What the Predictions Favor in a Nanobody Against SdhE

The target is the FAD assembly factor SdhE from Alphaproteobacteria.

Target sequence: MAGHMNRELLLKEVKYRASYRGTLELDNVCRSLLPHLESLDDAELAAIAELLQQGENHLMSWLVEGGDVPEEWQLQVGLVRHFFKNRDKAVA

Starting nanobody, numbered sequentially along the chain: QVQLQESGGGLVQAGGSLRLSCAASGSITSGDIVGWYRQAPGKQREFVAISHLGKLLYAGSVKGRFTISRDNAKNTVYLQMNSLEPEDTAVYYCNVDQPPDVYWGQGTQVTVSA

In silico complex, binder last:
């Protein structure tokens, strides 16, 4: 609806949901998106916020365990996994 | 196995333009993520641009100045770089992500003089 008018709130929601996951593995994968949030438009931020609201077992399957990804989530899952695979290996 | 070869780098004055190309030895499909990363001396490799399922994403520092494109029939990925600044000086790497594999090129040097 008016999601584009609330970019600040979308950013806060994505940061929160990406940072507080139930397992270390899922937490690390989701956090890899955080440096790239400015590259996402409001529609993609909203879609990622919706992805991150999916069940923990689904997110583990799609993002960590390599399970089949529903077509509706292939773009968002692909972006998150891509940034995780290609993050800088030198951690501070 | 996909091999990537970047070309089009060089020396250019600030305000100038360059077009990078990345030729892939294998097929690139619309489902593959293609992109560009760059690494300046003494810095970590950073995201520049990607294309995935019709979506184009850009790092904030290059948005509006750089354009990624792809020609799947030619197995080639492009980066059009306009309004270049000295801060864009880096080695630019082509990236193709075909899960489970990720491929990187050898890099091409771009140097932007003041």

Every structure and binding outcome described here is a computational prediction, and none has been measured.

Step 1. The starting nanobody is the first template, the best design so far, against which a variant is compared. N95→S shortens a CDR3 residue that grazes the target's H82 and N86. The variant is predicted to bind worse. Serine brushes only H82, and binder I50 loses its packing on target F83, so even light contact at position 95 may help seat the nanobody.

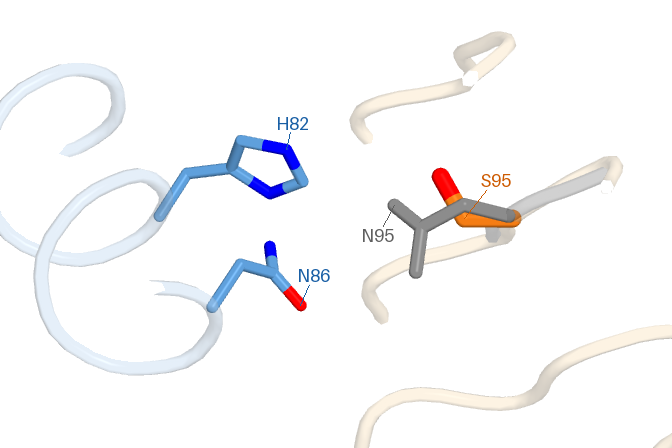
N95→S near target H82 and N86, with the old side chain in gray, the new one in orange and target residues in blue. The close-ups each come from a single predicted structure, whose polar contacts are dashed; the text follows the consensus of the predictions, so the two can differ.

Step 2. I33→Q + K55→E + L57→I changes CDR1 and CDR2. I33 packs against target G78 and H82, K55 forms a salt bridge with target D41 and rests on L75, and L57 contacts target L40 and L79. The set is computed to be strongly unfavorable. No reliable pose emerges. Glutamate facing the acidic D41 could be repelled, but the three replacements cannot be separated.

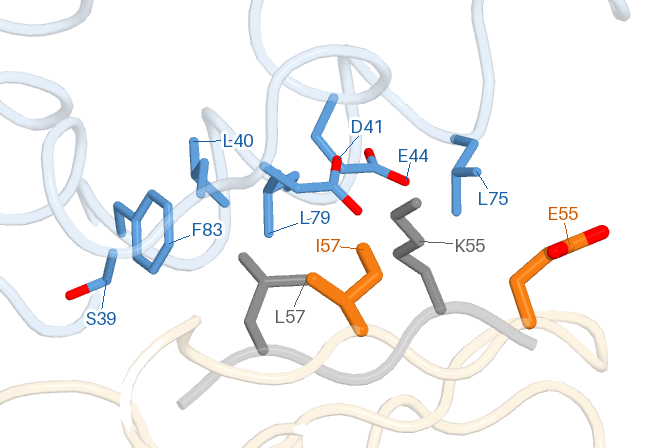
L57→I and K55→E with target L40, D41, E44, L75 and L79.

Step 3. P100→Y replaces a CDR3 proline that only skims target K85. Predicted binding improves, and this design becomes the template. The tyrosine makes no lasting target contact, but binder Q98 gains a backbone hydrogen bond to K85 and D97 packs on target H82, although binder R45 nears the like-charged target K89. Removing proline's constraint probably lets the loop settle differently.

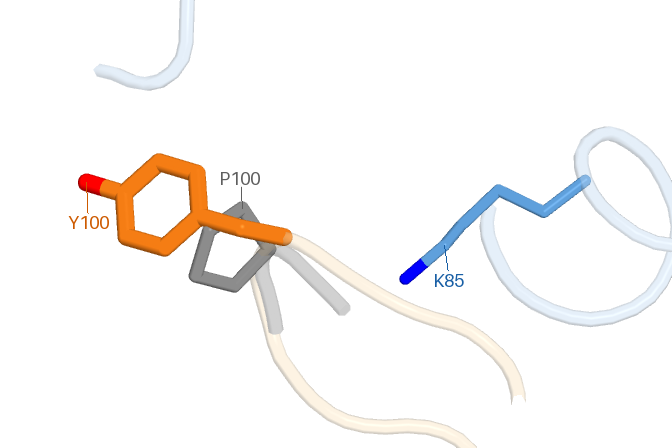
P100→Y beside target K85.

Step 4. L53→Y + Y58→H + D97→E + P99→Y spans CDR2 and CDR3. L53 packs on target Q74 and L75, while Y58 and P99 make backbone hydrogen bonds to target S39 and K85, respectively. D97 hydrogen-bonds to target H82 and pairs with K85. The result is predicted to bind much worse. Y53 keeps only Q74, both backbone bonds disappear, and E97 holds H82 but loses the salt bridge, as binder K55 does with target D41. These polar losses plausibly outweigh a few gains elsewhere.

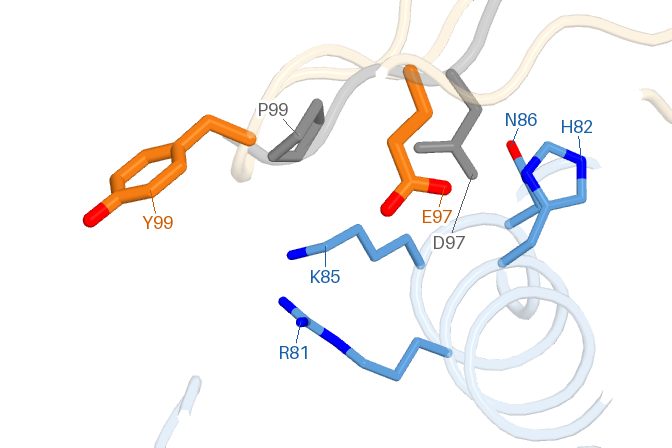
D97→E and P99→Y with target R81, H82, K85 and N86.

Step 5. N95→S is applied to the template carrying Y100, where the asparagine still lies lightly against target H82 and N86. Here the replacement is computed to be highly unfavorable. Serine grazes H82 alone, binder I50 leaves H82, and the backbone bonds from binder Y58 and P99 are lost. A small local change appears to unsettle much of the interface.

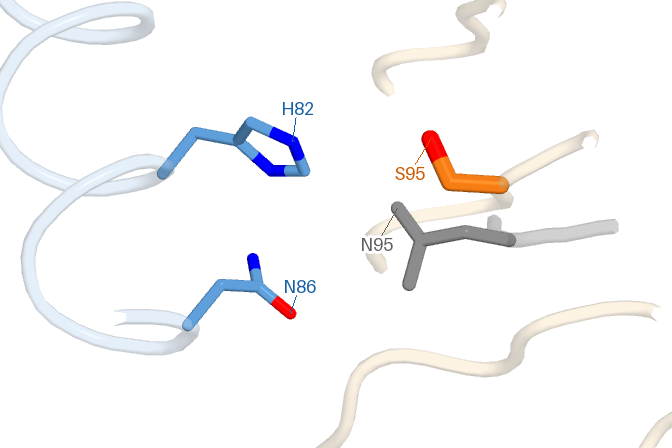
N95→S in the Y100 template, with target H82 and N86.

Step 6. I33→S + K55→G + L56→T + L57→I alters CDR1 and CDR2. I33 sits on target G78 and H82, K55 on D41 and L75, and L57 on L40 and L79, while L56 has no stable contact. This combination is predicted to bind better, and all four replacements enter the template. S33, G55 and T56 scarcely reach the target, but I57 packs on its E44, L75 and L79. Framework residues Q39 and R45 gain hydrogen bonds to the backbone of target A92 and K89. The smaller side chains may permit a shifted pose that repays the lost salt bridge.

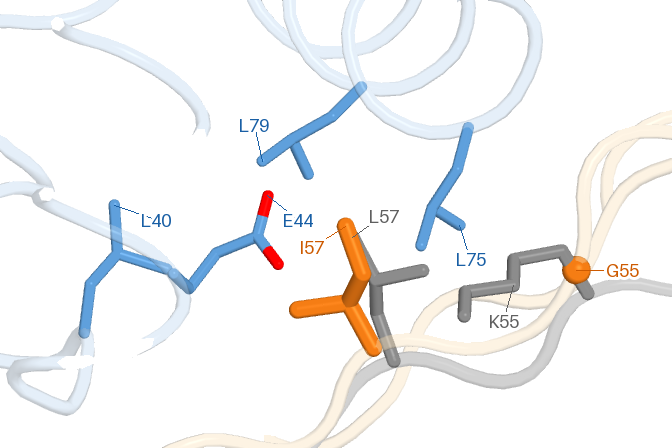
L57→I and K55→G with target L40, E44, L75 and L79, the old binder laid onto the new pose.

Step 7. N95→S now removes an asparagine that hydrogen-bonds to target N86. The computed effect is unfavorable. Serine merely brushes H82 and N86, and binder Y37 and R45 lose their packing on target A90 and A92. The shorter side chain seems less able to span the gap.

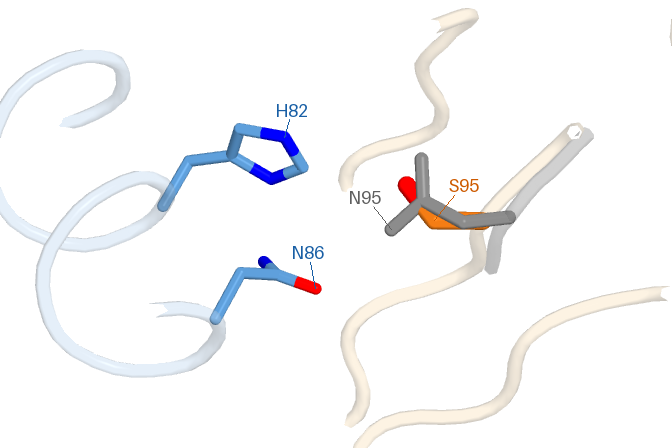
N95→S in the template from step 6, with target H82 and N86.

Step 8. I50→V + T56→F + N95→S + D97→G affects CDR2 and CDR3. I50 packs on target H82 and F83, T56 grazes L75, N95 bonds to N86, and D97 bonds to both H82 and N86. Binding is predicted to be much worse. V50 trades F83 for L79, F56 adds no packing, and S95 retains the N86 bond. Glycine loses both of aspartate's bonds, and the framework bonds to target K89 and A92 also go, together a likely cause.

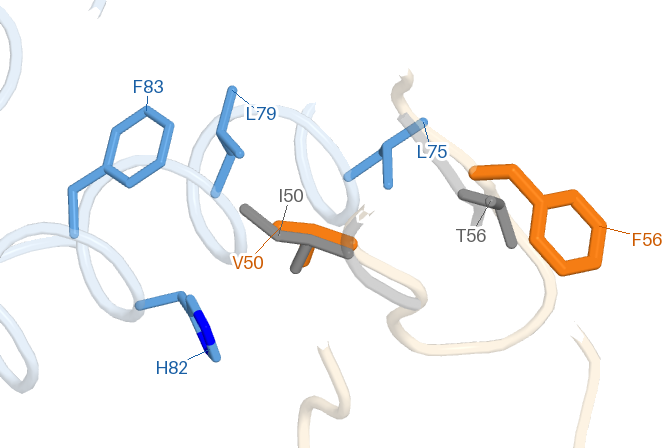
I50→V and T56→F with target L75, L79, H82 and F83.

Step 9. I28→L + N95→S + V102→S changes a CDR1 residue with no regular contact, the asparagine bonded to target N86, and a CDR3 valine packed on target K85 and N86. The variant is predicted to bind worse. L28 stays out of contact, and S102 hydrogen-bonds to N86 while S95 does not. Binder R45 loses its bond to target K89. Given its showing alone, N95→S is the likeliest culprit.

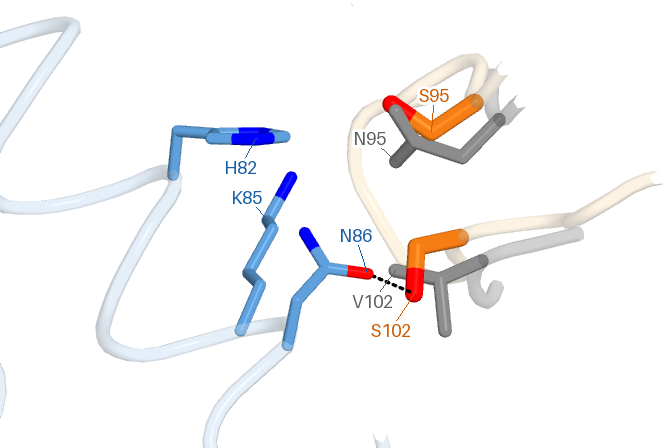
V102→S and N95→S with target H82, K85 and N86.

Step 10. N95→Y + D97→S + P99→K reworks CDR3, where N95 bonds to target N86, D97 bonds to H82 and N86, and P99 skims K85. These replacements are computed to be very unfavorable. The complex has no dependable pose, so the reasons are conjectural: tyrosine may crowd the helix, serine removes a negative charge, and lysine brings a positive one near K85.

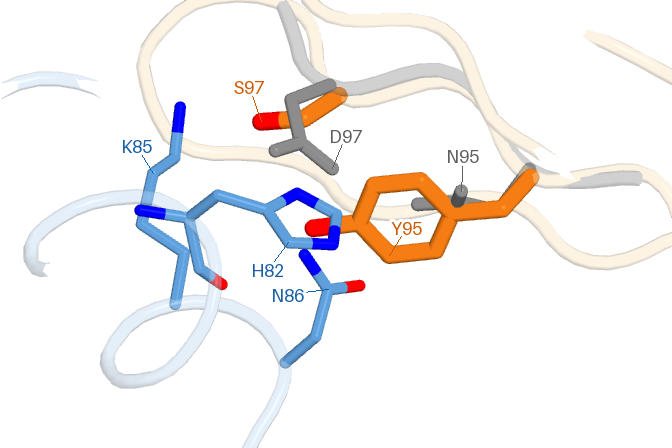
D97→S and N95→Y with target H82, K85 and N86, the variant laid onto the earlier design's pose.

Step 11. P99→G + Y100→S + V102→S also reworks CDR3. P99 grazes target K85, Y100 has no steady partner, and V102 packs on target K85 and N86. The design is predicted to bind better and becomes the template. G99 makes a backbone hydrogen bond to K85 as binder Q98 loses one, S100 brushes K85, and S102 packs on K85 while bonding to N86. A more flexible, polar loop may suit this polar stretch of helix, though no single replacement can be credited.

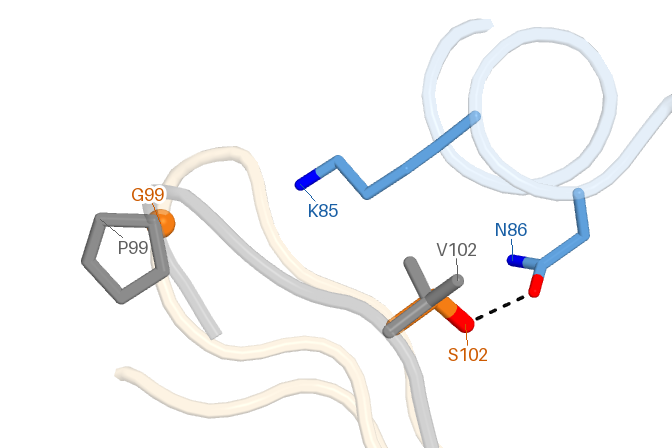
V102→S and P99→G with target K85 and N86.

Step 12. S30→D + S33→I + H52→D + Y58→L involves CDR1 and CDR2. Of the four old residues, only H52 has stable contacts, packing on target L75 and G78. The prediction is for worse binding. I33 packs on target H82, D30 and L58 remain unengaged, and D52 only skirts target Q74, L75 and G78. A short, charged side chain probably covers this nonpolar patch less well than the histidine ring.

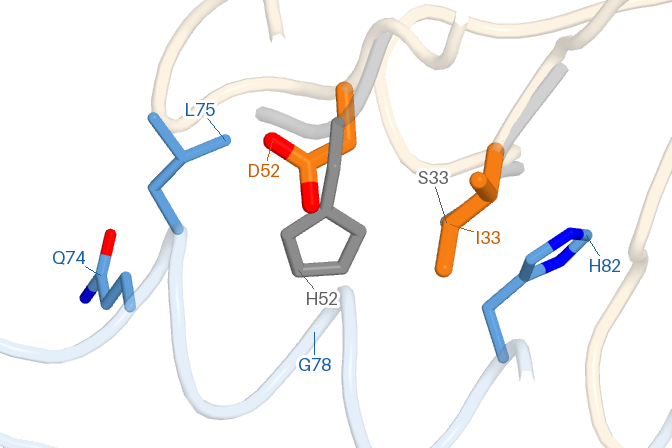
H52→D and S33→I with target Q74, L75, G78 and H82.

Step 13. I57→L + D97→G + D101→E + S102→T changes one CDR2 and three CDR3 residues. I57 packs on target E44, L75 and L79, and D97 bonds to H82 and N86. D101 grazes target K85, and S102 bonds to N86. Predicted binding is far worse. L57 keeps the same partners, but G97 and E101 have no lasting contact, and T102 packs without hydrogen bonding. The lost CDR3 bonds are the most plausible explanation.

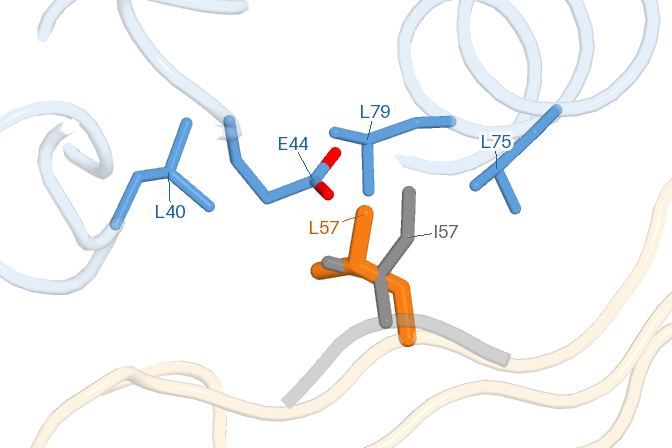
I57→L with target L40, E44, L75 and L79.

Step 14. D97→E + S100→N + D101→N replaces the aspartate bonded to target H82 and N86, plus two CDR3 neighbors that lightly touch target K85. The set is computed to be markedly unfavorable. E97 preserves both bonds but no longer packs on K85, and both asparagines lose touch with the target. Binder R45 loses its bond to target K89. The longer glutamate may displace the nanobody, and removing the charge at 101 may lessen attraction to K85.

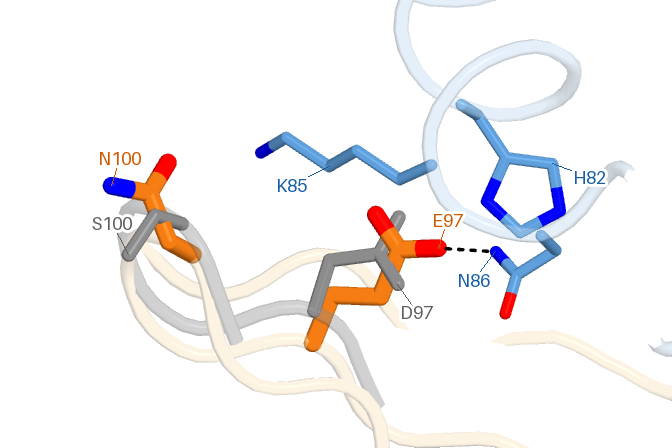
D97→E and S100→N with target H82, K85 and N86.

Step 15. I50→V trims one carbon from a CDR2 residue packed on target L79 and H82. This variant is predicted to bind worse. Valine keeps H82 but no longer reaches L79, and binder L53 leaves target Q74. Isoleucine's extra length appears to help fill this hydrophobic contact.

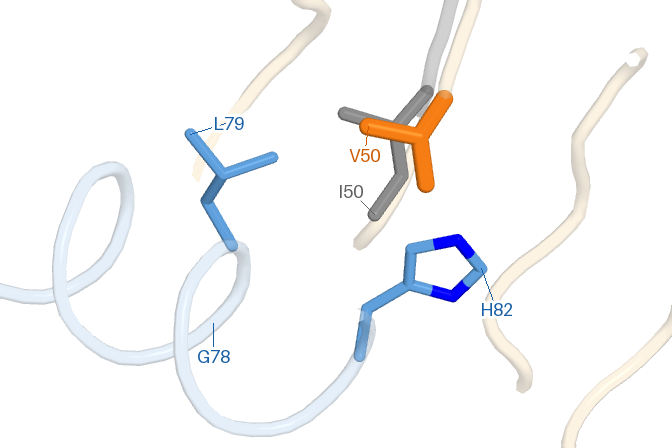
I50→V with target G78, L79 and H82.

Step 16. L53→M + G55→Y + I57→L reshapes CDR2, where L53 packs on target Q74, G55 skims L75, and I57 lies on E44, L75 and L79. The computed outcome is strongly unfavorable. M53 adds L75, Y55 takes over the former partners of I57, and L57 moves to target S39, L40 and F83. Framework residue F47 loses target L40 and L79. The bulky tyrosine may force a poorer pose despite its own contacts.

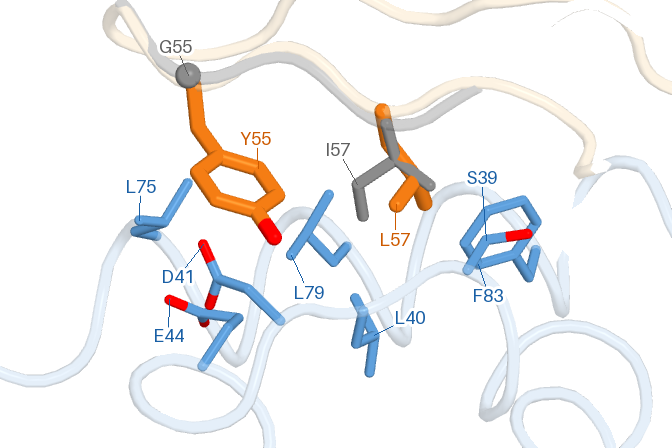
I57→L and G55→Y with target L40, E44, L75, L79 and F83, the old binder laid onto the new pose.

Step 17. I50→P + A59→K + N95→D replaces two CDR2 residues, packed respectively on target L79 and H82 and on S39, along with the asparagine grazing target H82 and N86. The variant is predicted to bind much worse. No trustworthy pose is found. Proline may distort the binder's strand, and the two new charges may be poorly accommodated.

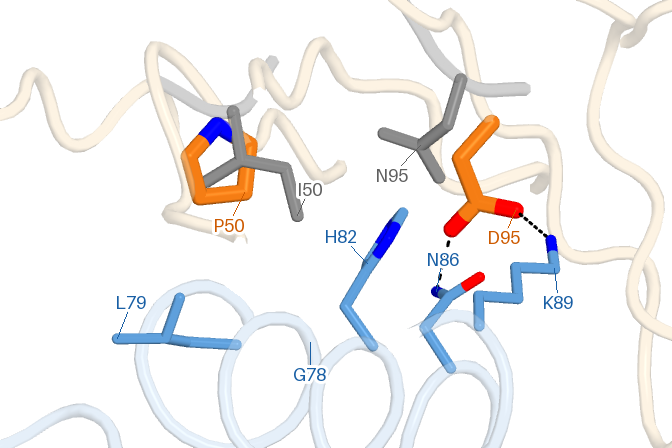
I50→P and N95→D with target L79, H82 and N86.

The best design is the template from step 11. It carries I33→S + K55→G + L56→T + L57→I + P99→G + P100→S + V102→S, has a confidently modelled interface, and is predicted to bind far better than the start.

Final sequence: QVQLQESGGGLVQAGGSLRLSCAASGSITSGDSVGWYRQAPGKQREFVAISHLGGTIYAGSVKGRFTISRDNAKNTVYLQMNSLEPEDTAVYYCNVDQGSDSYWGQGTQVTVSA

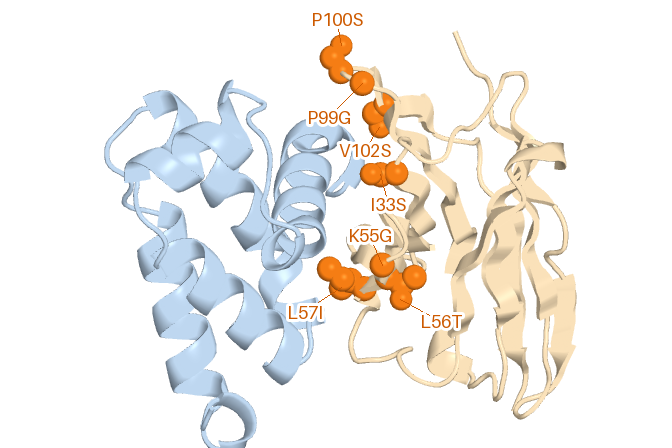
The final complex, with the target in pale blue, the binder in pale orange and side chains that differ from the start as orange spheres.

The predictions favor a binder that follows the target's helical surface from Q74 to A90. Its nonpolar part, L75, G78, L79 and F83, suits hydrophobic or ring-shaped side chains, supplied by binder F47, I50, H52 and I57. The polar H82, K85 and N86 suit short hydrogen-bonding residues, with aspartate at binder 97, asparagine at 95 and serine at 102, alongside a flexible 99–100 segment. The framework completes the interface: Y37 and W104 bond to target H82 and N86, Q39 and R45 bond to the backbone of A92 and K89, and G60 and K63 engage target S39 and D41.

The clearest replacements to avoid are N95→S and I50→V, each computed to be unfavorable alone. Changing D97, or placing aspartate at 52 or tyrosine at 55, also accompanies worse predicted binding, although these occur only in combinations.